# Reading a minibinder's interface with GreA

The binder covers a surface of transcription elongation factor GreA, from Chloroflexota, made of hydrophobic and acidic strand residues, neighboring loops and the start of a helix. The starting design, a 66-residue minibinder, lays its first helix across this patch, while its second helix reaches an earlier stretch of the target chain.

Target sequence: MEAVTLTSEGYQELKAELSALQGERPGIADDIRKAAADKDFHENAPLDAAKDHQGMVEARIRQLETILKSAVVTTKKGDSAKVILGSTVTLQDLSSNEELRYTLVNPSEASPSKGKLSIDSPTGKALLSRRQGETIAVAAPAGTLHYRIARIDN

Starting binder: SAAEAEAFAGQIVEPAFLRIEVARRAGDRRELRRLIREYRELVRKYKDSPEFMRVAREYFPNLPYP

This is the structural model for those sequences.
């Protein structure tokens, strides 16, 4: 069982995410039932997409349950520091105001689904040496994603 | 080169991953399903690129792959 060190705010954010994902289960089950009722499709892409969605949600729920069960909650200092290797960064998506939380690691340790982004990734490179309050942009095919660095935990 | 191919894959896969994470946190189920469908099409498009598939598995280890 892997222990994760969290701020009080980080712990509460993960609890809220877990609660929200658990609340999605009935709707996800309904989506699968509706898609499965269309038996005329030889390859049922809507059903496949709904099942993939369920799999991702259930995997995230298991991950969050594991993290929260073993979490160590700590108090951290103010944020005059820069983003460096090992920093845990809270990013605010400027289009939705949703927050994401990632720890920057070496490429060999990268596991984005577990919250570990490579310093060599596009977002990792954009974050290095930035300070709290700075905005980064990540180019994507559907448009540019804009994030503000809300918090840096070293 | 292999490094250039992985960098290209990262430019495609990571933004898709981040958009999906945002949609999940927002509780936007329709957008989430749309984004997952789009991502599956990208995986199919690049299924013959070992570099792309390695990066895809790094970001989405729980999806089925061809």
């Amino acid at each position: 069982m892997e222990a994760v060190t969290l701020t009080s705010e980080g712990y509460q954010e993960l609890k809220a995410e877990l609660s929200a994902l658990q609340g999605e289960r009935p709707g996800i089950a309904d989506d699968i039932r509706k898609a499965a009722a269309d038996k005329d499709f030889h390859e049922n892409a809507p059903l496949d997409a709904a099942k993939d969605h369920q799999g991702m949600v259930e995997a995230r729920i298991r991950q969050l349950e594991t993290i929260l069960k073993s979490a160590v909650v700590t108090t951290k200092k103010g944020d005059s520091a820069k983003v460096i290797l090992g920093s845990t960064v809270t990013l605010q998506d400027l289009s939705s105001n949703e927050e994401l939380r990632y720890t920057l690691v070496n490429p060999s340790e990268a596991s984005p689904s577990k919250g570990k982004l490579s310093i060599d990734s596009p977002t990792g490179k954009a974050l290095l040496s930035r300070r709290q309050g700075e905005t980064i942009a990540v180019a994507a095919p559907a448009g540019t994603l804009h994030y503000r660095i809300a918090r840096i935990d070293n | 080169s292999a490094a250039e191919a992985e960098a290209f894959a990262g430019q495609i896969v990571e933004p898709a991953f981040l958009r999906i994470e945002v949609a999940r946190r927002a509780g936007d189920r329709r957008e989430l399903r749309r984004l997952i469908r789009e991502y599956r099409e990208l995986v199919r498009k690049y299924k013959d690129s070992p570099e792309f598939m390695r990066v895809a598995r790094e970001y989405f280890p729980n999806l089925p792959y061809p």

All structures and binding effects described here are computed, not measured. Each mutant is made from the template, meaning the best design so far, and compared with it. Mutations are always in the binder, and residues numbered above 66 always belong to the target.

## 1. Q11E+R33H

Is predicted binding to GreA diminished in the Q11E+R33H mutant? Yes, greatly. Binder Gln11 rests against target Pro122, which Glu11 only grazes. Binder His33 gains a hydrogen bond to target His53 and some nearby packing, but gives up Arg33's salt bridge to target Asp31. The new contacts apparently fail to repay the losses, though either mutation could be responsible.

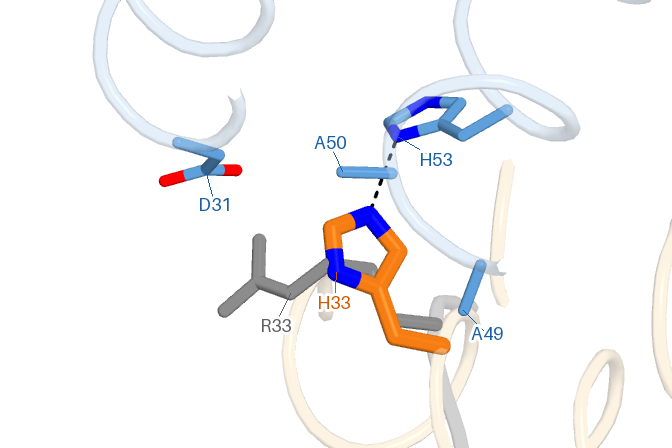
R33H, with the old side chain in gray, the new one in orange, and target Asp31, Ala49, Ala50 and His53 in blue. Only one of the repeated predictions is pictured each time, with dashes for its possible hydrogen bonds; the text goes by what most predictions agree on, which may be fewer bonds.

## 2. I12L+E14L

Assuming the I12L+E14L mutant were built, would it beat the template at binding GreA? Probably not; it is predicted to fall far short. No reliable placement on the target emerges. In the template, Ile12 merely brushes target Pro141, whereas Glu14 hydrogen-bonds to Ser121 and Thr123, including the latter's backbone. A leucine side chain cannot make those bonds, so E14L is the likelier cause.

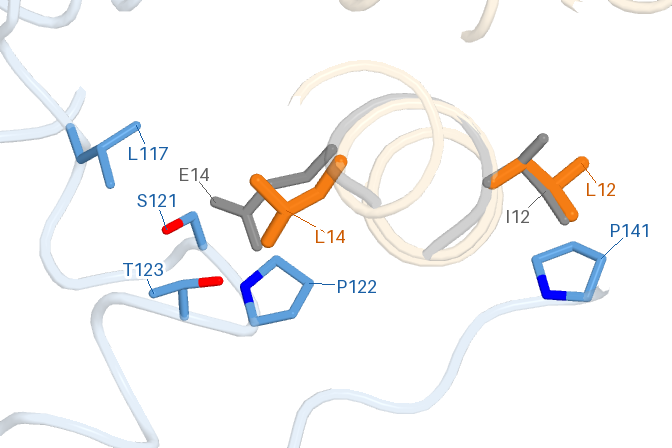
I12L+E14L laid onto the template's pose, near target Ser121, Pro122, Thr123 and Pro141.

## 3. G10E+L18M

Pick the word for the G10E+L18M mutant's predicted binding: stronger or weaker? Stronger. Binder Gly10 hardly reaches target Pro122, while Glu10 has a side chain to lay against both Ser121 and Pro122. Flexible Met18 keeps leucine's contacts with target Tyr102 and Tyr147. The added coverage may help, but the two effects are not separated here. This mutant becomes the template.

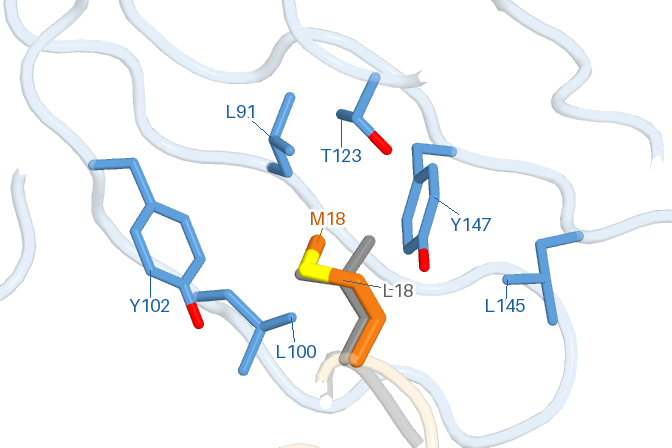
L18M among target Leu100, Tyr102, Thr123, Leu145 and Tyr147.

## 4. L32E+R33N

Does L32E+R33N diminish modelled binding? Yes, severely. Binder Leu32 leans on target His53, and binder Arg33 pairs with target Asp31 and touches target Ala50. Neither replacement holds a lasting contact. Removing a hydrophobic side chain and a complementary charge together probably loosens the second helix's grip.

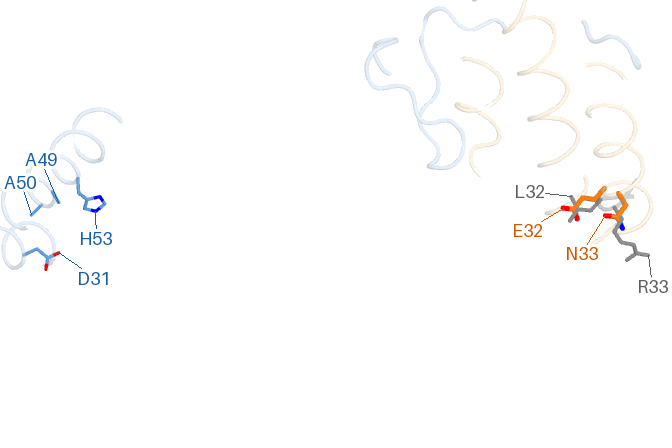
L32E+R33N beside target Asp31, Ala49, Ala50 and His53.

## 5. M18L+E58V

If built, would the M18L+E58V mutant outbind the template? Probably not; they are predicted to be about even. Binder Leu18 still meets target Tyr102 and Tyr147 and also touches Thr123, while Val58 sits against target Pro112 as glutamate does. Both positions seem to tolerate substitutions that preserve packing. The template keeps Met18 and Glu58.

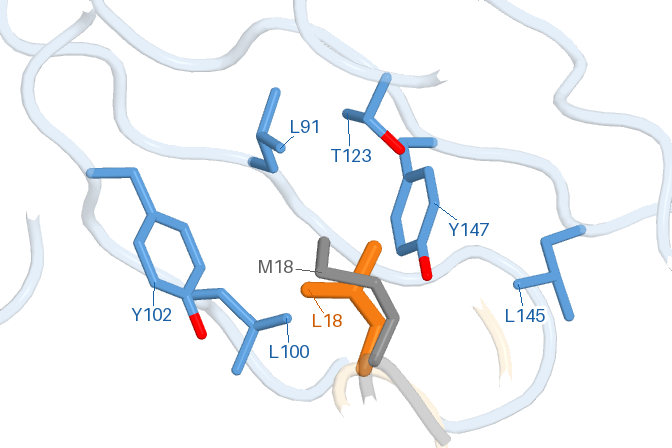
M18L surrounded by target Leu100, Tyr102, Thr123 and Tyr147.

## 6. E21L+R37W

Stronger or weaker: which describes the expected binding of E21L+R37W? Much weaker. Binder Glu21 and Arg37 only skim the target; Leu21 does likewise, and Trp37 finds no stable partner. Binder Arg25 loses its packing against target Leu100, but also moves away from the like charge of target Arg60. These small changes do not explain so large a drop.

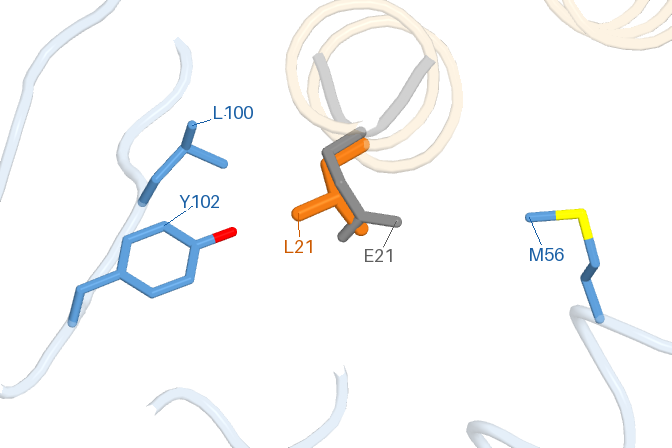
E21L near target Met56, Leu100 and Tyr102.

## 7. E21D+R33F

Is computed binding diminished in the E21D+R33F mutant? Yes, by a wide margin. Binder Asp21 gains contact with target Leu100 and a hydrogen bond to Tyr102. However, Phe33 trades the salt bridge with target Asp31 for packing against target His53, and binder Arg25 loses its hydrogen bond to the Glu99 backbone. Losing Arg33 again accompanies a steep fall, suggesting that its charge matters, though it is not changed alone.

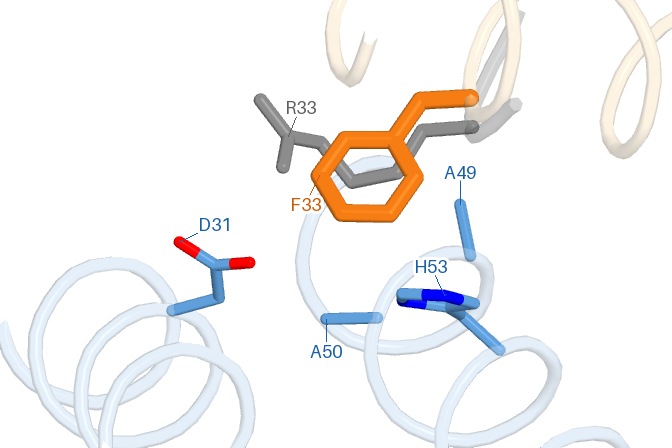
R33F facing target Asp31, Ala49, Ala50 and His53.

## 8. M18L+V22Q

Would the M18L+V22Q mutant, once made, bind better than the template? Probably not; the prediction puts it far behind. Binder Val22 nestles against target Asp93, Glu98 and Leu100. Gln22 hydrogen-bonds to Asp93 and Tyr147 but leaves Glu98. Since M18L is tolerated in mutant 5, suspicion falls on glutamine, whose new bonds may not repay the cost of stripping water from its amide.

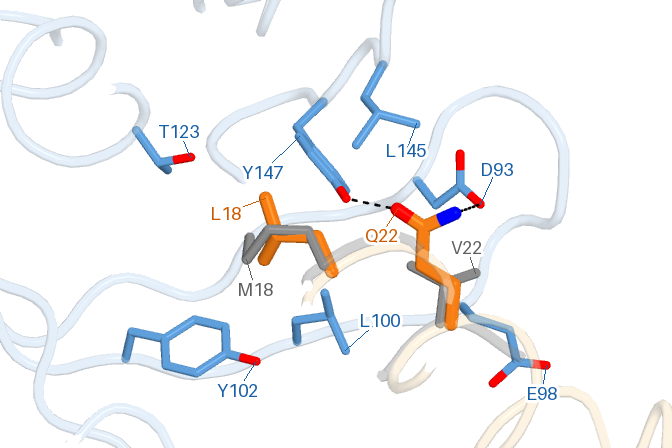
M18L+V22Q with target Asp93, Glu98, Leu100, Tyr102 and Tyr147.

## 9. N62W

Choose a word for the N62W mutant's predicted binding: stronger or weaker? Neither; about equal. Asn62, in a binder loop, scarcely meets target Ala59, whereas tryptophan spreads over target Gly55, Met56 and Ser113. The extra contact brings no clear benefit, perhaps because holding a loop still has its own cost. The mutation is not kept.

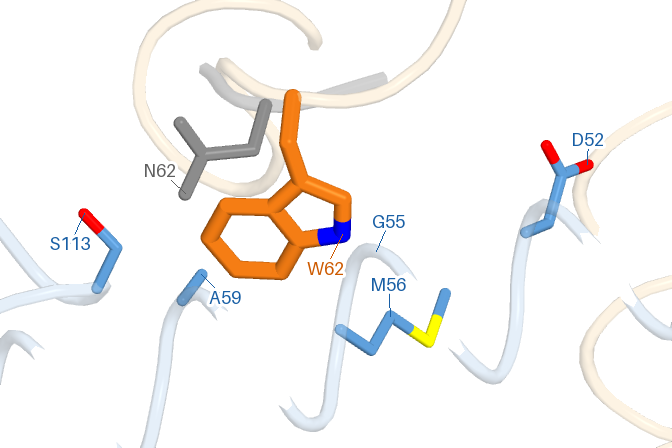
N62W beside target Gly55, Met56, Ala59 and Ser113.

## 10. V22L

Is predicted binding diminished in the V22L mutant? No; it is enhanced. Leu22 touches the same target residues as valine: Asp93, Glu98 and Leu100. Nearby, binder Met18 gains contacts with Leu117 and Thr123, although binder Arg25 leaves Leu100. The longer nonpolar side chain probably fills the site better and lets the helix settle. Leu22 joins the template.

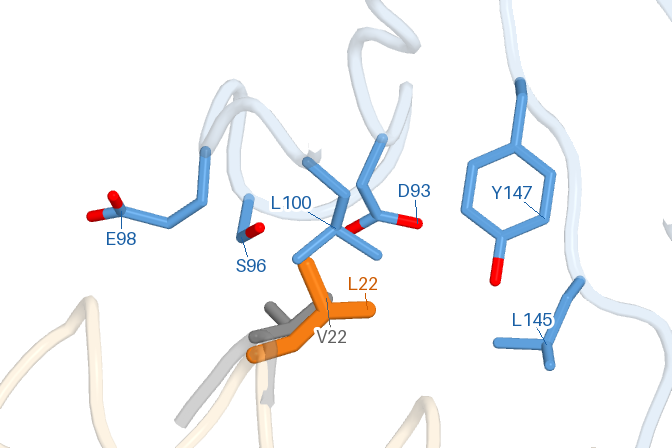
V22L against target Asp93, Glu98, Leu100 and Tyr147.

## 11. R19F+L22Q

Assuming R19F+L22Q were built, would it beat the template? Probably not; its modelled binding is far poorer. Binder Phe19 lies along target residues Ala142 to Leu145 but lacks arginine's hydrogen bond to the Gly143 backbone. Of leucine's partners, Gln22 retains only Asp93. The binder shifts, and its Glu14 loses the hydrogen bond to Ser121. As in mutant 8, glutamine at position 22 is a plausible culprit, though Phe19 may contribute.

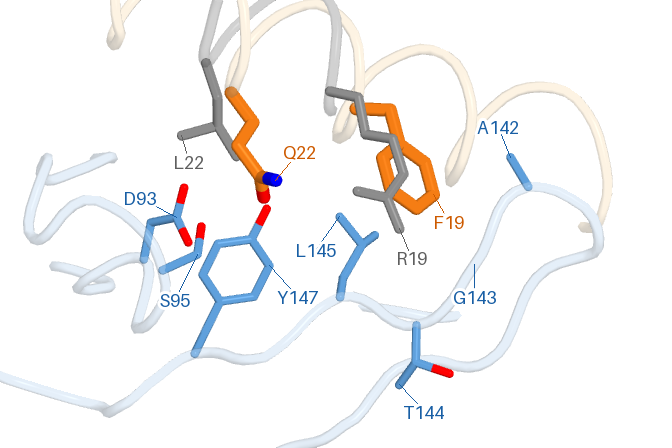
R19F+L22Q near target Asp93, Ala142, Gly143, Thr144 and Leu145.

## 12. E10A

Is the E10A mutant's expected binding stronger or weaker? Neither; it is much the same. Binder Ala10 keeps the contact with target Pro122 and gives up the one with Ser121. Glutamate's charge therefore seems dispensable, and a methyl group against the proline may suffice. The template retains Glu10.

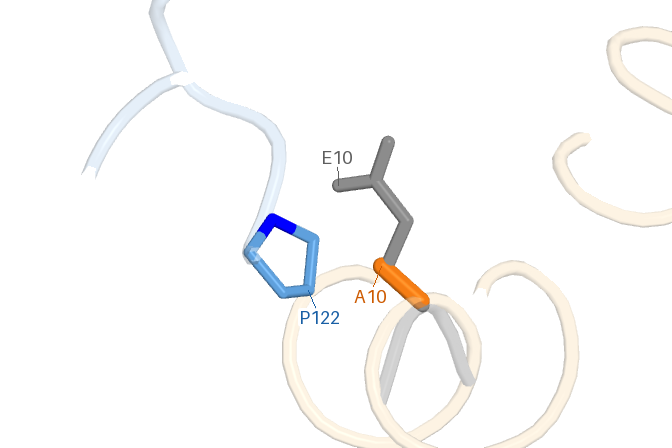
E10A next to target Pro122, with the old binder laid onto the new pose.

## 13. E14K

Does the E14K mutation diminish computed binding? Yes, drastically. The binder no longer has a dependable predicted position. Its Glu14 accepts hydrogen bonds from target Ser121 and Thr123 at the start of a helix, where exposed backbone amides generally welcome a negative charge. Lysine is positive and cannot accept those bonds. Together with mutant 2, this points to Glu14 as an anchor.

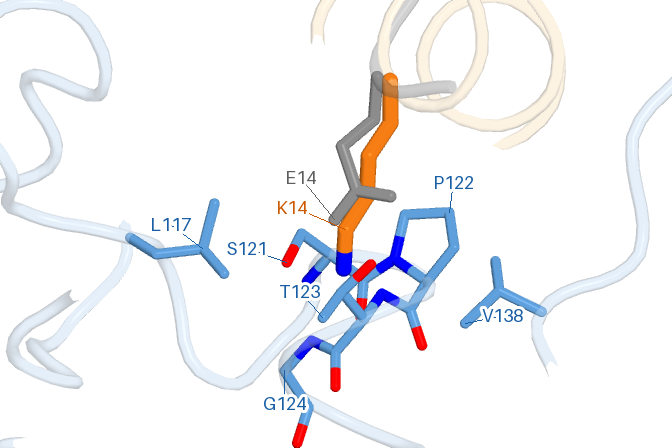
E14K laid onto the template's pose, by target Ser121, Pro122, Thr123 and Gly124.

## 14. E10N+F17W

If made, would E10N+F17W surpass the template at binding? Probably not; it is expected to trail badly. Binder Asn10 withdraws from target Ser121 and only brushes Pro122. Trp17 keeps phenylalanine's contacts with target Pro112 and Ser113, but hydrogen-bonds to Tyr102 in place of packing against it. The larger ring may fit poorly, although weakened contact at position 10 could also matter.

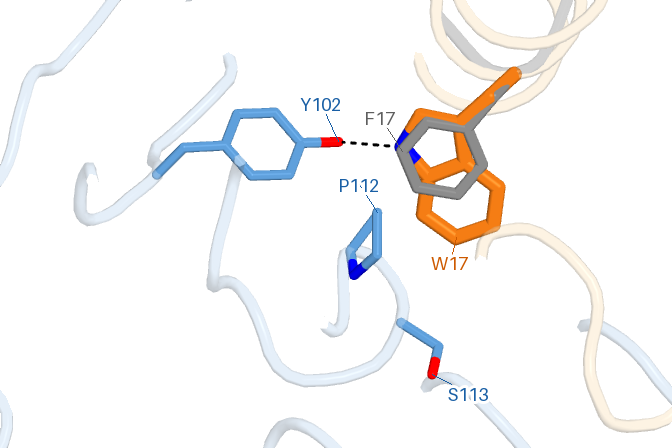
F17W with target Tyr102, Pro112 and Ser113, the old binder laid onto the new pose.

## 15. L22G

Which word fits the L22G mutant's modelled binding: stronger or weaker? Weaker, by a lot. Without a side chain, binder position 22 loses target Asp93 and hardly reaches Glu98 or Leu100. Binder Met18 also exchanges Leu117 and Thr123 for Tyr147. Glycine probably leaves a hollow at the interface and may destabilize the helix too.

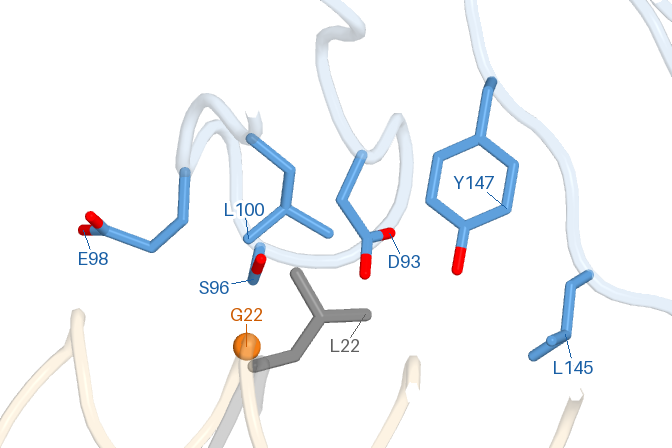
L22G opposite target Asp93, Glu98, Leu100 and Tyr147.

## 16. E21Y+A26R

Is predicted binding diminished in the E21Y+A26R mutant? Yes, sharply. Binder Tyr21 meets target Leu100 more fully than glutamate does, and Arg26 keeps alanine's contact with Glu98. Between them, binder Arg25 forms a salt bridge to Glu98 but loses its packing and backbone hydrogen bond with Glu99. Bulkier neighbors may push Arg25 out of place, though neither mutation can be singled out.

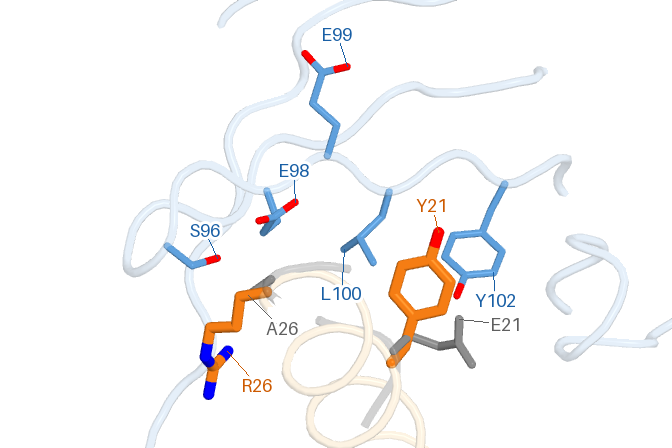
E21Y+A26R alongside target Glu98, Glu99, Leu100 and Tyr102.

## 17. P15Y+E58R

Assuming the P15Y+E58R mutant were built, would it beat the template at binding GreA? Most likely, yes, according to the prediction. Binder Pro15 touches target Ala140, while Tyr15 also covers Ala142, Gly143 and Leu145. Binder Phe8 and Ile12 now meet Pro141, and Met18 reaches Leu145, although binder Arg19 lets go of Ala142 and Gly143.

Arg58 has less contact with target Pro112 than glutamate does, so tyrosine is the likelier, though unproven, source of the gain. Replacing proline may also make the helix more regular. Both mutations are kept.

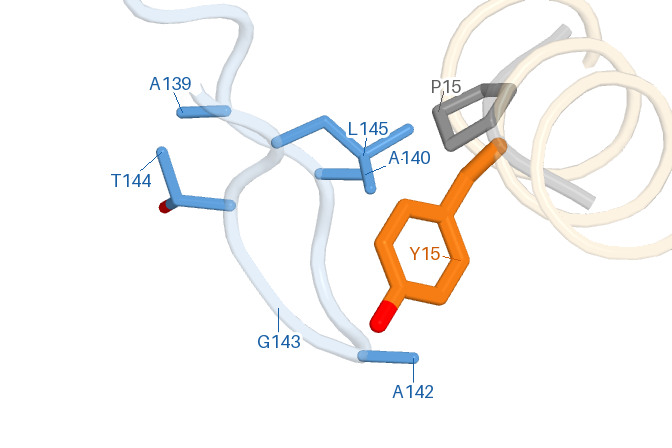
P15Y beside target Ala140, Ala142, Gly143 and Leu145.

## What GreA wants from a binder

Mutant 17 is the best design overall, with far better predicted binding than the start and a confidently modelled interface. It carries G10E+P15Y+L18M+V22L+E58R.

Final sequence: SAAEAEAFAEQIVEYAFMRIELARRAGDRRELRRLIREYRELVRKYKDSPEFMRVARRYFPNLPYP

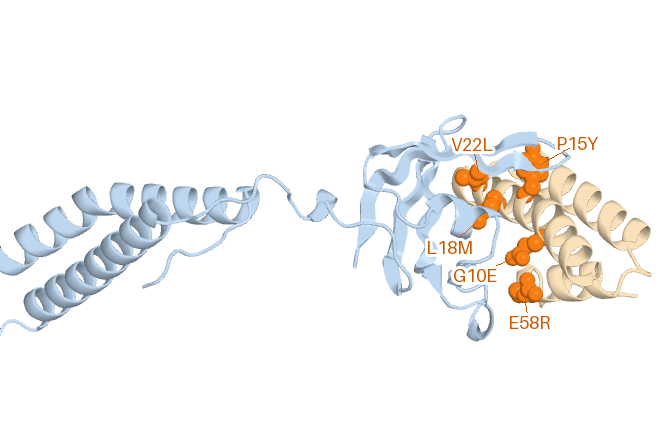
The final complex, with the target pale blue, the binder pale orange, and side chains that differ from the start as orange spheres.

The predictions favor an interface carried by the binder's first helix, anchored by Glu14 hydrogen-bonding to target Ser121 and Thr123. Around that anchor they favor well-fitted packing: tyrosine at binder position 15 over target Ala140 and Leu145, phenylalanine at 17 against Tyr102 and Pro112, methionine or leucine at 18 against Tyr102, and leucine at 22 beside Leu100. At binder position 10, either glutamate or alanine covers Pro122. Binder Arg25's hydrogen bond to the Glu99 backbone also appears worth preserving.

The predictions most clearly disfavor lysine at binder position 14 and glycine at 22. Paired mutations also warn against leucine at 14, tryptophan at 17, glutamine at 22, and replacing Glu21 or Arg33, although neither of those two residues is among the final design's main contacts. Extra hydrogen bonds or a bulky loop residue do not in themselves ensure better predicted binding.